Target, an adenine methyltransferase (the chain may be one domain of it): MKQLAYMPKSKKQEHLTPDLIFDLIKEHWNISKEEFYDPCPPGTPFRAPIFFNGLYGDWKNLNYVNSPFEKEILQAFVKKAVEQFIENGFRSVLLCPTKTDQDWFHDFILANNFEILWIRKRLKFKGNKHHATDTHFLVMIE
Starting binder, a 92-residue minibinder: SKEEELLRIQKRLRRKHVAIMGKMREAVARKDREALKEVREELKELKKEYKEFLKELKEAGAPKYKIRFNKFIIKHKKRAVKKAKRLYDEAQ

Structure prediction before any mutation:
């Protein structure tokens, strides 16, 4: 199995979650922003050294994940969230683009019947000039 | 319906899993060997319940991706049983 100590990725995670997302989470799941551990905080480098990012090591009891949306990175974080639940019982809320054609959506999300909260508005992430080209959803991994 | 029944079973197993893993974390924090032994036995039973659930999924004709994922879950439960044994052996 090839090991990649360095994964060629796009720019750093620069998409700051709009406050409305945490308002939705509080309204729907009654969880406050302060209760979350963030395994992929803004500015996380995914190139080198990869060992600092949230794809390695254990998370915490309750997590919020806004990873880069590149297919391979997003799939890795979705898989990691599921693994953290299976191995440790740790729960996670993920913010995902509506890429329902991609394998991770079927293999991890639909296969497990995780609860999805579809976001009605196109998000404008802090740091972006325009609203996102995709719609998004929140999913509770538990 | 059969689909609704399977969903109820899946949710029940997930609740058991969260409870057992919370119990394990507390037992580790307290260095409670007896609680770790109980956790190990509960994980063994949960693994058996997931194997039974996988059999029901196959009999109901569940799609291949659901079958693959539940095999993955069972593999993880096997590792969790070994982890609980290791933690039990390490506790004094």
């Amino acid at each position: 199995m090839k090991q990649l100590a360095y994964m060629p990725k796009s720019k750093k995670q620069e998409h700051l979650t709009p406050d409305l997302i945490f308002d939705l989470i509080k309204e729907h799941w009654n969880i406050s922003k302060e209760e979350f551990y963030d395994p992929c905080p803004p500015g996380t480098p995914f190139r080198a050294p990869i060992f600092f990012n949230g794809l390695y090591g254990d998370w915490k009891n309750l997590n919020y994940v806004n990873s880069p949306f590149e297919k391979e990175i997003l799939q890795a974080f979705v898989k990691k969230a599921v693994e953290q639940f299976i191995e440790n019982g740790f729960r996670s809320v993920l913010l995902c683009p509506t890429k329902t054609d991609q394998d991770w959506f079927h293999d991890f999300i639909l296969a497990n019947n995780f609860e999805i909260l579809w976001i009605r508005k196109r998000l404008k992430f802090k740091g972006n000039k325009h609203h996102a080209t995709d719609t998004h959803f929140l999913v509770m991994i538990e | 319906s059969k689909e609704e029944e399977l969903l109820r079973i899946q949710k029940r197993l997930r609740r058991k899993h969260v409870a057992i893993m919370g119990k394990m974390r507390e037992a580790v924090a307290r260095k409670d060997r007896e609680a770790l032994k109980e956790v190990r036995e509960e994980l063994k039973e949960l693994k058996k319940e997931y194997k039974e659930f996988l059999k029901e999924l196959k009999e109901a004709g569940a799609p291949k991706y659901k079958i693959r994922f539940n095999k993955f879950i069972i593999k993880h439960k096997k590792r969790a049983v070994k982890k609980a044994k290791r933690l039990y052996d390490e506790a004094q």

Adenine methyltransferases add a methyl group to adenine. The binder was a small bundle of three helices, and helices 1 and 3 faced the target. The site centered on two target helices, one running through Val82, Phe85, Ile86 and Asn88, the other through Asp107, Phe108, Ala111 and Asn112, with nearby loops adding Asn61, Phe90, Asn113 and Phe114. It mixed greasy surface with acids (Glu83, Glu87, Asp107) and polar asparagines.

Every structure here was modelled, and each effect on binding came from a computed score of the interface, not from an experiment. Whether any of these designs really binds is unknown. The starting design served as the first current lead, and each candidate was compared with the lead of its moment.

## Candidate 1: Leu7 and Arg14

This candidate carried aspartate in place of Leu7 and tyrosine in place of Arg14, both on helix 1. The pair was predicted to be damaging, and the current lead stayed. Leu7 had packed on the target's Asn113; Asp7 held no steady contact. Arg14 had packed on Phe85, Asn112 and Phe114 and hydrogen-bonded to Asn112, including its backbone. Tyr14 kept only the packing on Asn112 and Phe114. Tyrosine lacks arginine's charge and its several hydrogen-bonding groups, which may account for part of the loss.

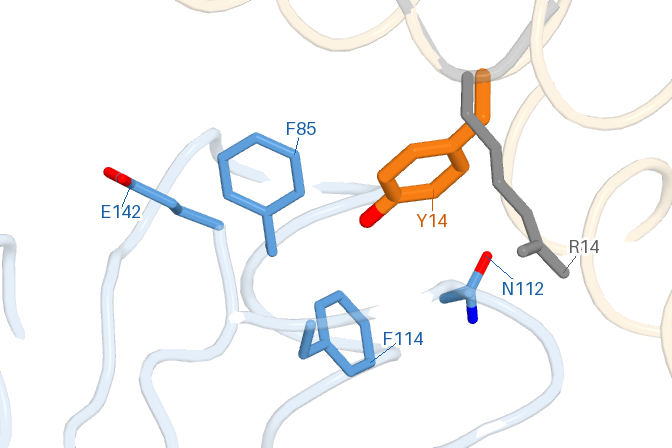
Tyrosine (orange) in place of Arg14 (gray), with the old binder laid onto the new pose and the target's Phe85, Asn112, Phe114 and Glu142 in blue. In every panel, a dashed line is a polar contact in that particular model; the text follows the consensus of the predictions, so the two can differ.

## Candidate 2: Asn70 and Tyr88

Next came glutamine in place of Asn70 and lysine in place of Tyr88, both on helix 3. Together they made a poorer predicted binder than the current lead, which was kept. Neither original residue had a steady target contact. Gln70 only grazed the target's Asn112, and Lys88 reached nothing, so the contacts do not explain the result.

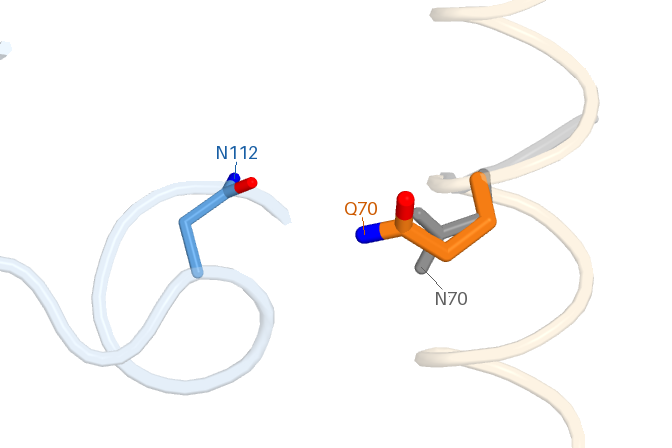
Glutamine in place of Asn70, near the target's Asn112.

## Candidate 3: Met21 and Arg25

Here tyrosine stood in place of Met21 and isoleucine in place of Arg25, on helix 1. The pair was predicted to destabilize the complex by a large margin, so the lead did not change. Met21 had packed on the target's Asn88 and Gly89. Arg25 had hydrogen-bonded to Asn61 and to the backbone of Asn88, and had packed on Phe90. The model could not place the new side chains reliably. Isoleucine cannot hydrogen-bond through its side chain, a likely handicap at position 25.

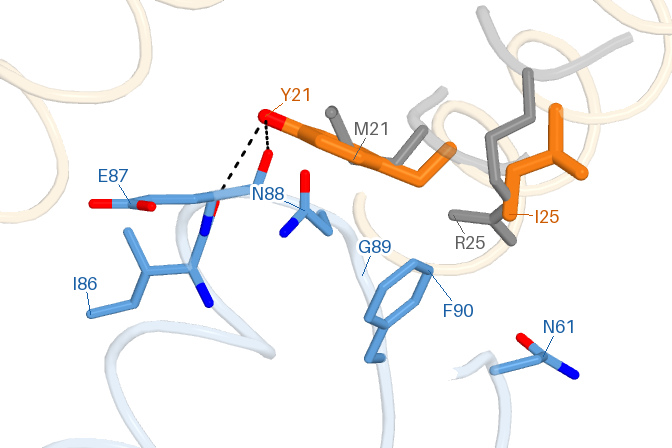
Tyrosine in place of Met21 and isoleucine in place of Arg25, with the target's Asn61, Ile86, Glu87, Asn88, Gly89 and Phe90.

## Candidate 4: Gln10 and Tyr65

The mutations were tyrosine in place of Gln10 on helix 1 and phenylalanine in place of Tyr65 on helix 3. They were computed to be strongly unfavorable, and the current lead survived. Gln10 had hydrogen-bonded to the target's Asn113, while Tyr65 had packed on Ala111. The new arrangement was too uncertain to read contacts from. Tyrosine's bulk may have fitted poorly where glutamine had sat, though the two changes cannot be separated.

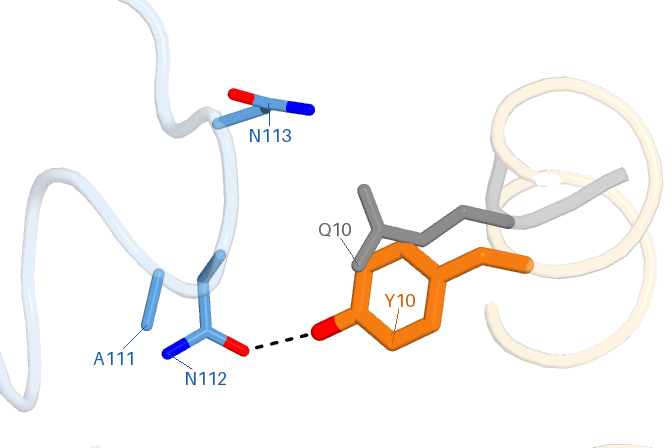
Tyrosine in place of Gln10, with the target's Ala111, Asn112 and Asn113.

## Candidate 5: Val18 and Arg25

Serine in place of Val18 was combined with threonine in place of Arg25. The double mutation was predicted to diminish binding and was not carried forward. Val18 had packed on the target's Phe85, which Ser18 hardly met. Thr25 had no steady contact, giving up arginine's links to Asn61, Asn88 and Phe90. Arg79 gained packing on Glu87. Both new side chains were smaller, and threonine is uncharged and probably too short to replace arginine's reach.

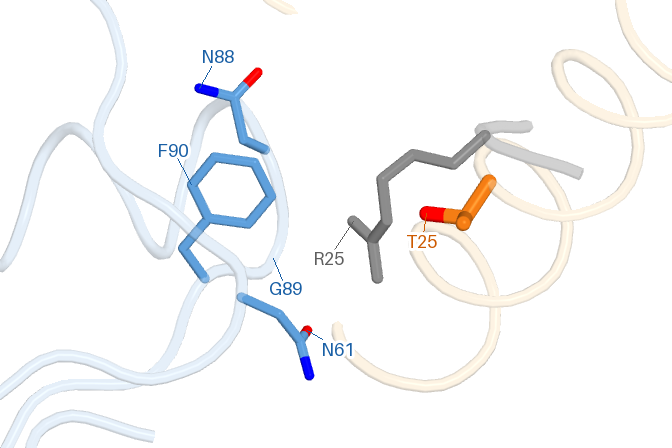
Threonine in place of Arg25, with the target's Asn61, Asn88, Gly89 and Phe90.

## Candidate 6: Glu38

A single mutation put glutamine in place of Glu38 on helix 2, away from the target. It was a poorer predicted binder, and the lead held. Position 38 touched no target residue before or after. The one recorded difference was distant: Arg25 no longer packed on the target's Phe90. Nothing in the contacts shows how the two might be linked.

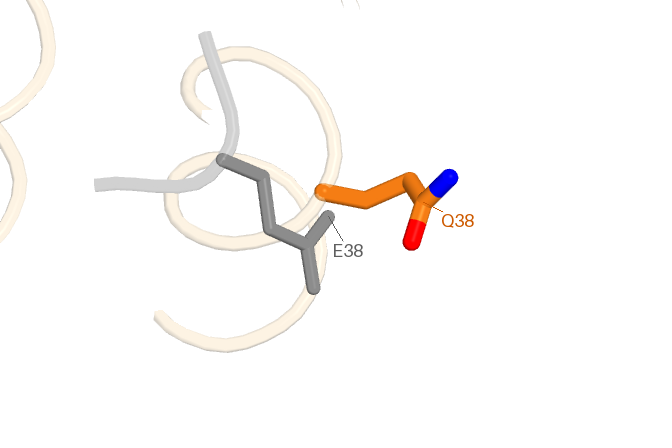
Glutamine in place of Glu38, with no target residue close enough to be drawn.

## Candidate 7: Arg25 and Phe69

Aspartate in place of Arg25 was tried with histidine in place of Phe69 on helix 3. The combination was predicted to be severely damaging, leaving the lead unchanged. Phe69 had packed on the target's Val82, Phe108 and Asn112, and Arg25 had made its usual contacts around Asn88. Neither new residue was placed with confidence. Aspartate reverses arginine's charge and is shorter, which probably hurt, but the share owed to His69 is unknown.

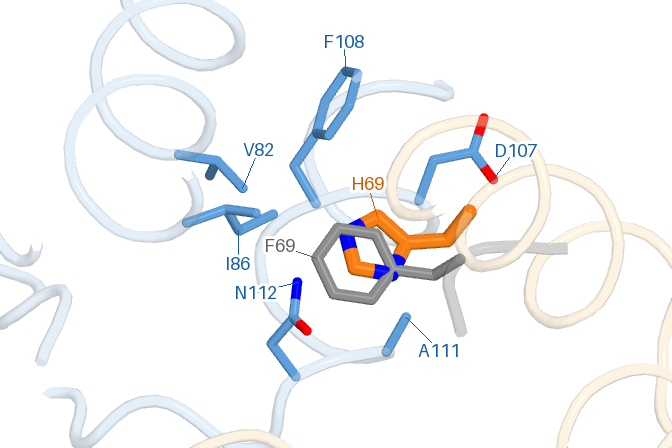
Histidine in place of Phe69, with the target's Val82, Ile86, Asp107, Phe108, Ala111 and Asn112.

## Candidate 8: His17 and His76

This candidate had asparagine in place of His17 and tryptophan in place of His76. It was computed to be unfavorable, so the lead remained. His17 had packed on the target's Phe85 and Ile86 and hydrogen-bonded to the backbone of both; Asn17 kept only the bond to the backbone of Phe85. Trp76 packed on Glu83, Ile86 and Glu87, but the hydrogen bond His76 had made to Glu87 was gone. The extra aromatic surface apparently did not make up for the lost polar contacts.

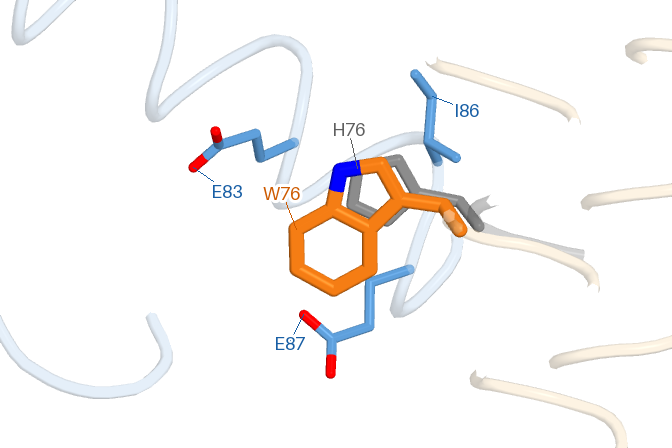
Tryptophan in place of His76, with the target's Glu83, Ile86 and Glu87.

## Candidate 9: Arg14 and His17

Histidine in place of Arg14 was paired with phenylalanine in place of His17. The pair was predicted to destabilize the complex, and the lead was retained. The original residues had together covered the target's Phe85, Ile86, Asn112 and Phe114 while hydrogen-bonding to backbone there. The new side chains had no dependable placement. Phenylalanine's side chain cannot hydrogen-bond, a plausible weakness at position 17.

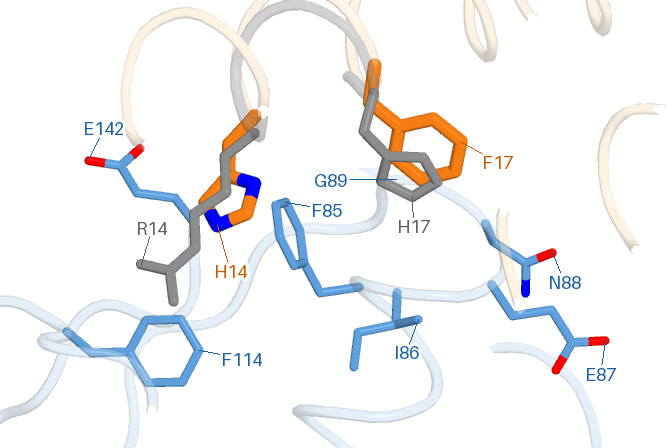
Histidine in place of Arg14 and phenylalanine in place of His17, with the target's Phe85, Ile86, Glu87, Asn88, Gly89, Phe114 and Glu142.

## Candidate 10: His17 and Arg25

Tryptophan in place of His17 came with threonine in place of Arg25. Once more the result was a poorer predicted binder than the lead. Trp17 still packed on the target's Phe85 and Ile86 and hydrogen-bonded to the backbone of Phe85, losing only the bond to the backbone of Ile86. Thr25 again held nothing steadily, and Leu7 lost its packing on Asn113. Losing arginine's charge and length may have mattered more, but this pair cannot prove it.

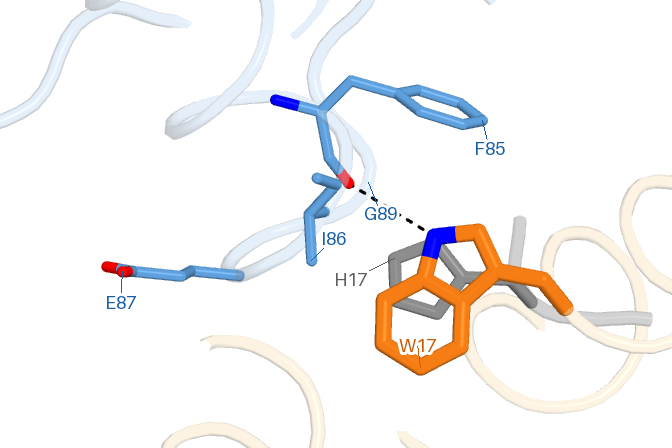
Tryptophan in place of His17, with the target's Phe85, Ile86, Glu87 and Gly89.

## Candidate 11: Gln10

Histidine in place of Gln10 was tested alone. It was predicted to diminish binding, and the lead stood. Gln10 had hydrogen-bonded to the target's Asn113; His10 could not be positioned confidently. Histidine is also polar, so polarity alone was evidently not enough. Its rigid ring may suit this spot less well than glutamine's flexible chain.

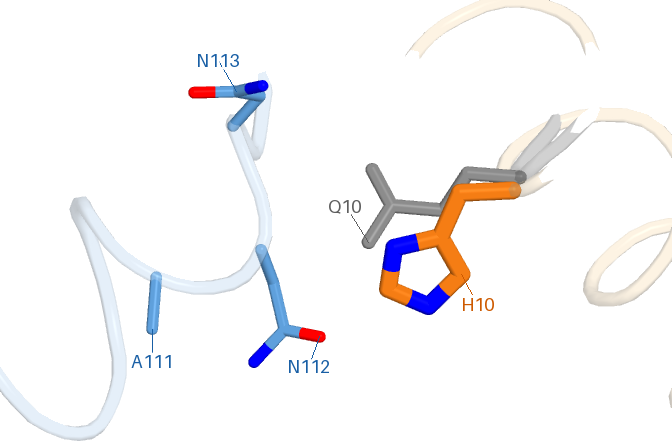
Histidine in place of Gln10, with the target's Ala111, Asn112 and Asn113.

## Candidate 12: Arg40 and Pro63

Isoleucine in place of Arg40 on helix 2 was joined by glutamate in place of Pro63 in a loop. The pair was predicted to be advantageous and became the current lead. Neither position had a steady target contact before or after, so the contacts offer no reason, and the credit cannot be divided.

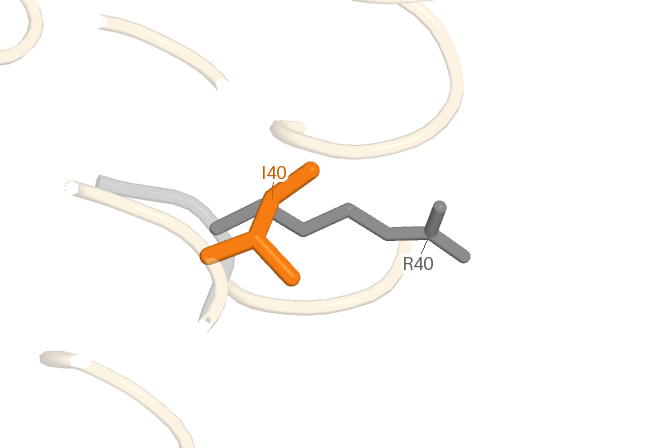
Isoleucine in place of Arg40, with no target residue close enough to be drawn.

## Candidate 13: His17 and Phe72

Built on the new lead, this candidate had lysine in place of His17 and tryptophan in place of Phe72 on helix 3. It was predicted to be highly damaging and was dropped. His17 had gripped the target's Phe85 and Ile86, and Phe72 had packed on Ile86. Neither replacement was placed reliably. Lysine is not aromatic and tryptophan is larger than phenylalanine; either difference might have contributed.

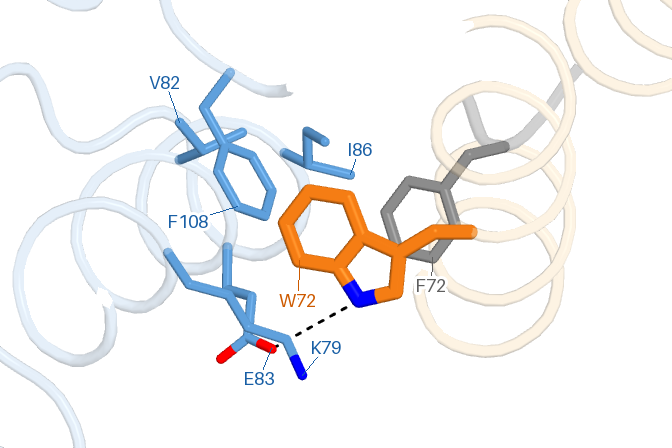
Tryptophan in place of Phe72, with the target's Lys79, Val82, Glu83, Ile86 and Phe108.

## Candidate 14: Phe69

Glycine in place of Phe69 was a lone mutation. It was predicted to boost binding by a large margin and became the current lead. Phe69 had packed on the target's Val82 and Asn112, whereas Gly69 merely brushed Asp107 and Ala111. Elsewhere, Gln10 gained packing on Asn112 and a hydrogen bond to the backbone of Ala111, and Arg68 packed on Asp107. Arg14 and His17 each lost some contacts. Removing the bulky ring may have let the neighbors settle more favorably.

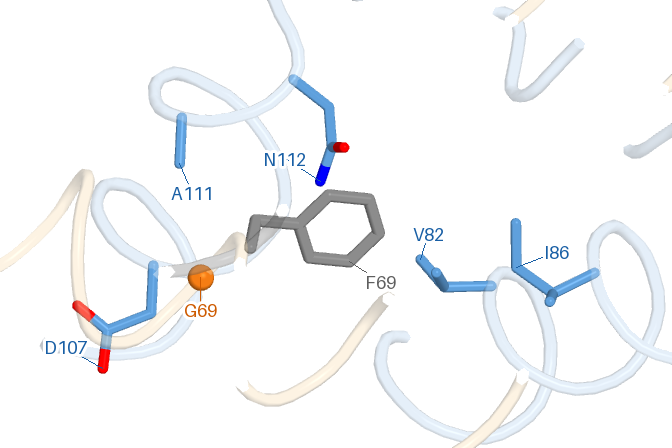
Glycine in place of Phe69, with the target's Val82, Ile86, Asp107, Ala111 and Asn112.

## Candidate 15: Arg14 and Phe72

Threonine in place of Arg14 was combined with glutamate in place of Phe72. The pair was computed to be unfavorable, so the glycine-bearing lead continued. In that lead, Arg14 packed on the target's Phe85, Phe114 and Glu142 and hydrogen-bonded to the backbone of Asn112 and Glu142; Thr14 kept only Phe85. Phe72 had packed on Lys79, Val82, Glu83 and Phe108; Glu72 kept only Phe108. A short side chain and a charged one were probably poor substitutes for long arginine and greasy phenylalanine.

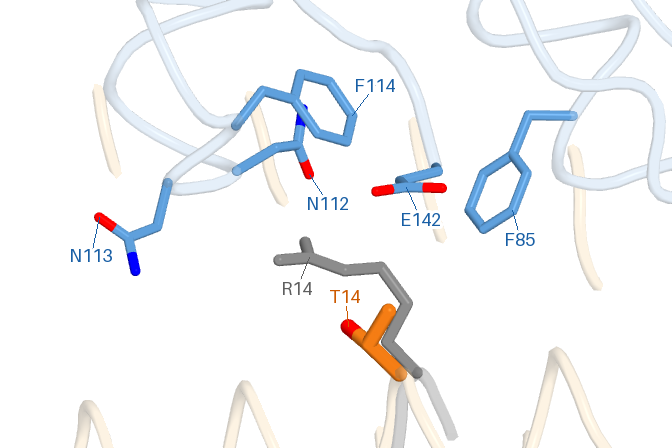
Threonine in place of Arg14, with the target's Phe85, Asn112, Asn113, Phe114 and Glu142.

## Candidate 16: Met24 and Asn70

Tyrosine in place of Met24 was introduced with glutamine in place of Asn70. The pair was a better predicted binder and replaced the lead. Tyr24 only skimmed the target's Glu87, as Met24 had, and Gln70 lightly touched Ala111 and Asn112, where Asn70 had met Ala111 alone. His17 exchanged a hydrogen bond to the backbone of Ile86 for one to that of Phe85, while Phe72 and Ile73 each lost a contact. These shifts do not clearly explain the gain.

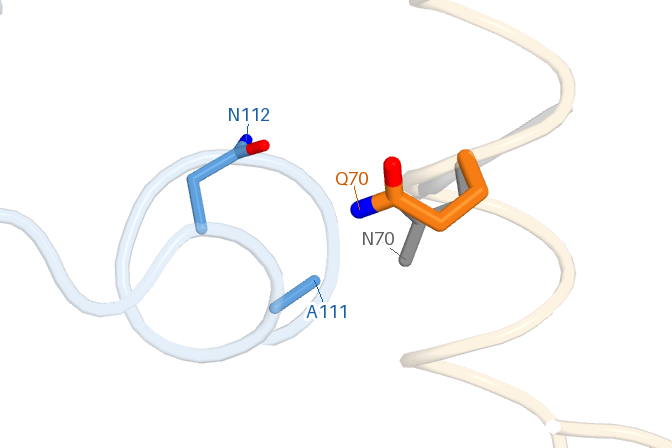
Glutamine in place of Asn70, with the target's Ala111 and Asn112.

## The final design

The last candidate was the overall best, with a large predicted improvement over the starting design. It carried isoleucine at 40, glutamate at 63, glycine at 69, tyrosine at 24 and glutamine at 70.

Final binder: SKEEELLRIQKRLRRKHVAIMGKYREAVARKDREALKEVIEELKELKKEYKEFLKELKEAGAEKYKIRGQKFIIKHKKRAVKKAKRLYDEAQ

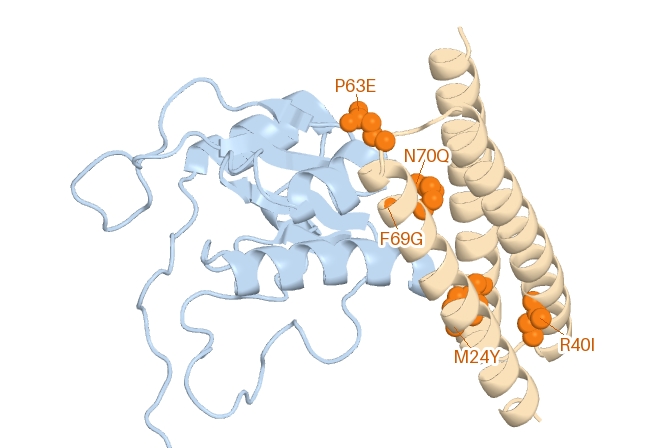
The whole final complex, with the target in pale blue, the binder in pale orange and the side chains that differ from the start as orange spheres.

## What this target wants from a binder

The predictions favored a helix 1 that pairs long or polar side chains with greasy ones. Arg14 reached the target's Phe85, Phe114 and the backbone of Asn112; Arg25 reached the backbone of Asn88 and packed on Phe90. Every replacement tried at either position came out worse, though always beside a second mutation. His17, both aromatic and polar, followed the same pattern against Phe85 and Ile86. Gln10 has firmer support, because histidine alone was unfavorable there.

On helix 3, Phe72 supplied greasy surface for Val82 and Phe108, and the pairs that brought in tryptophan or glutamate fared worse. Position 69 gave the clearest lesson: glycine alone brought a large predicted gain, so filling every gap with an aromatic ring is not always favored. Arg68 and Arg79 formed salt bridges with the target's Asp107 and Glu87; they were never varied, but basic side chains match those acids.

The predictions advise against trading the helix 1 arginines for short, greasy or acidic residues, and against placing charge at position 72. Positions away from the target also deserve care: the change at 38 was unfavorable, while the pair at 40 and 63 helped, and the contacts explained neither. Glutamine at 70 appeared in one poorer pair and one better pair, so its own effect remains open.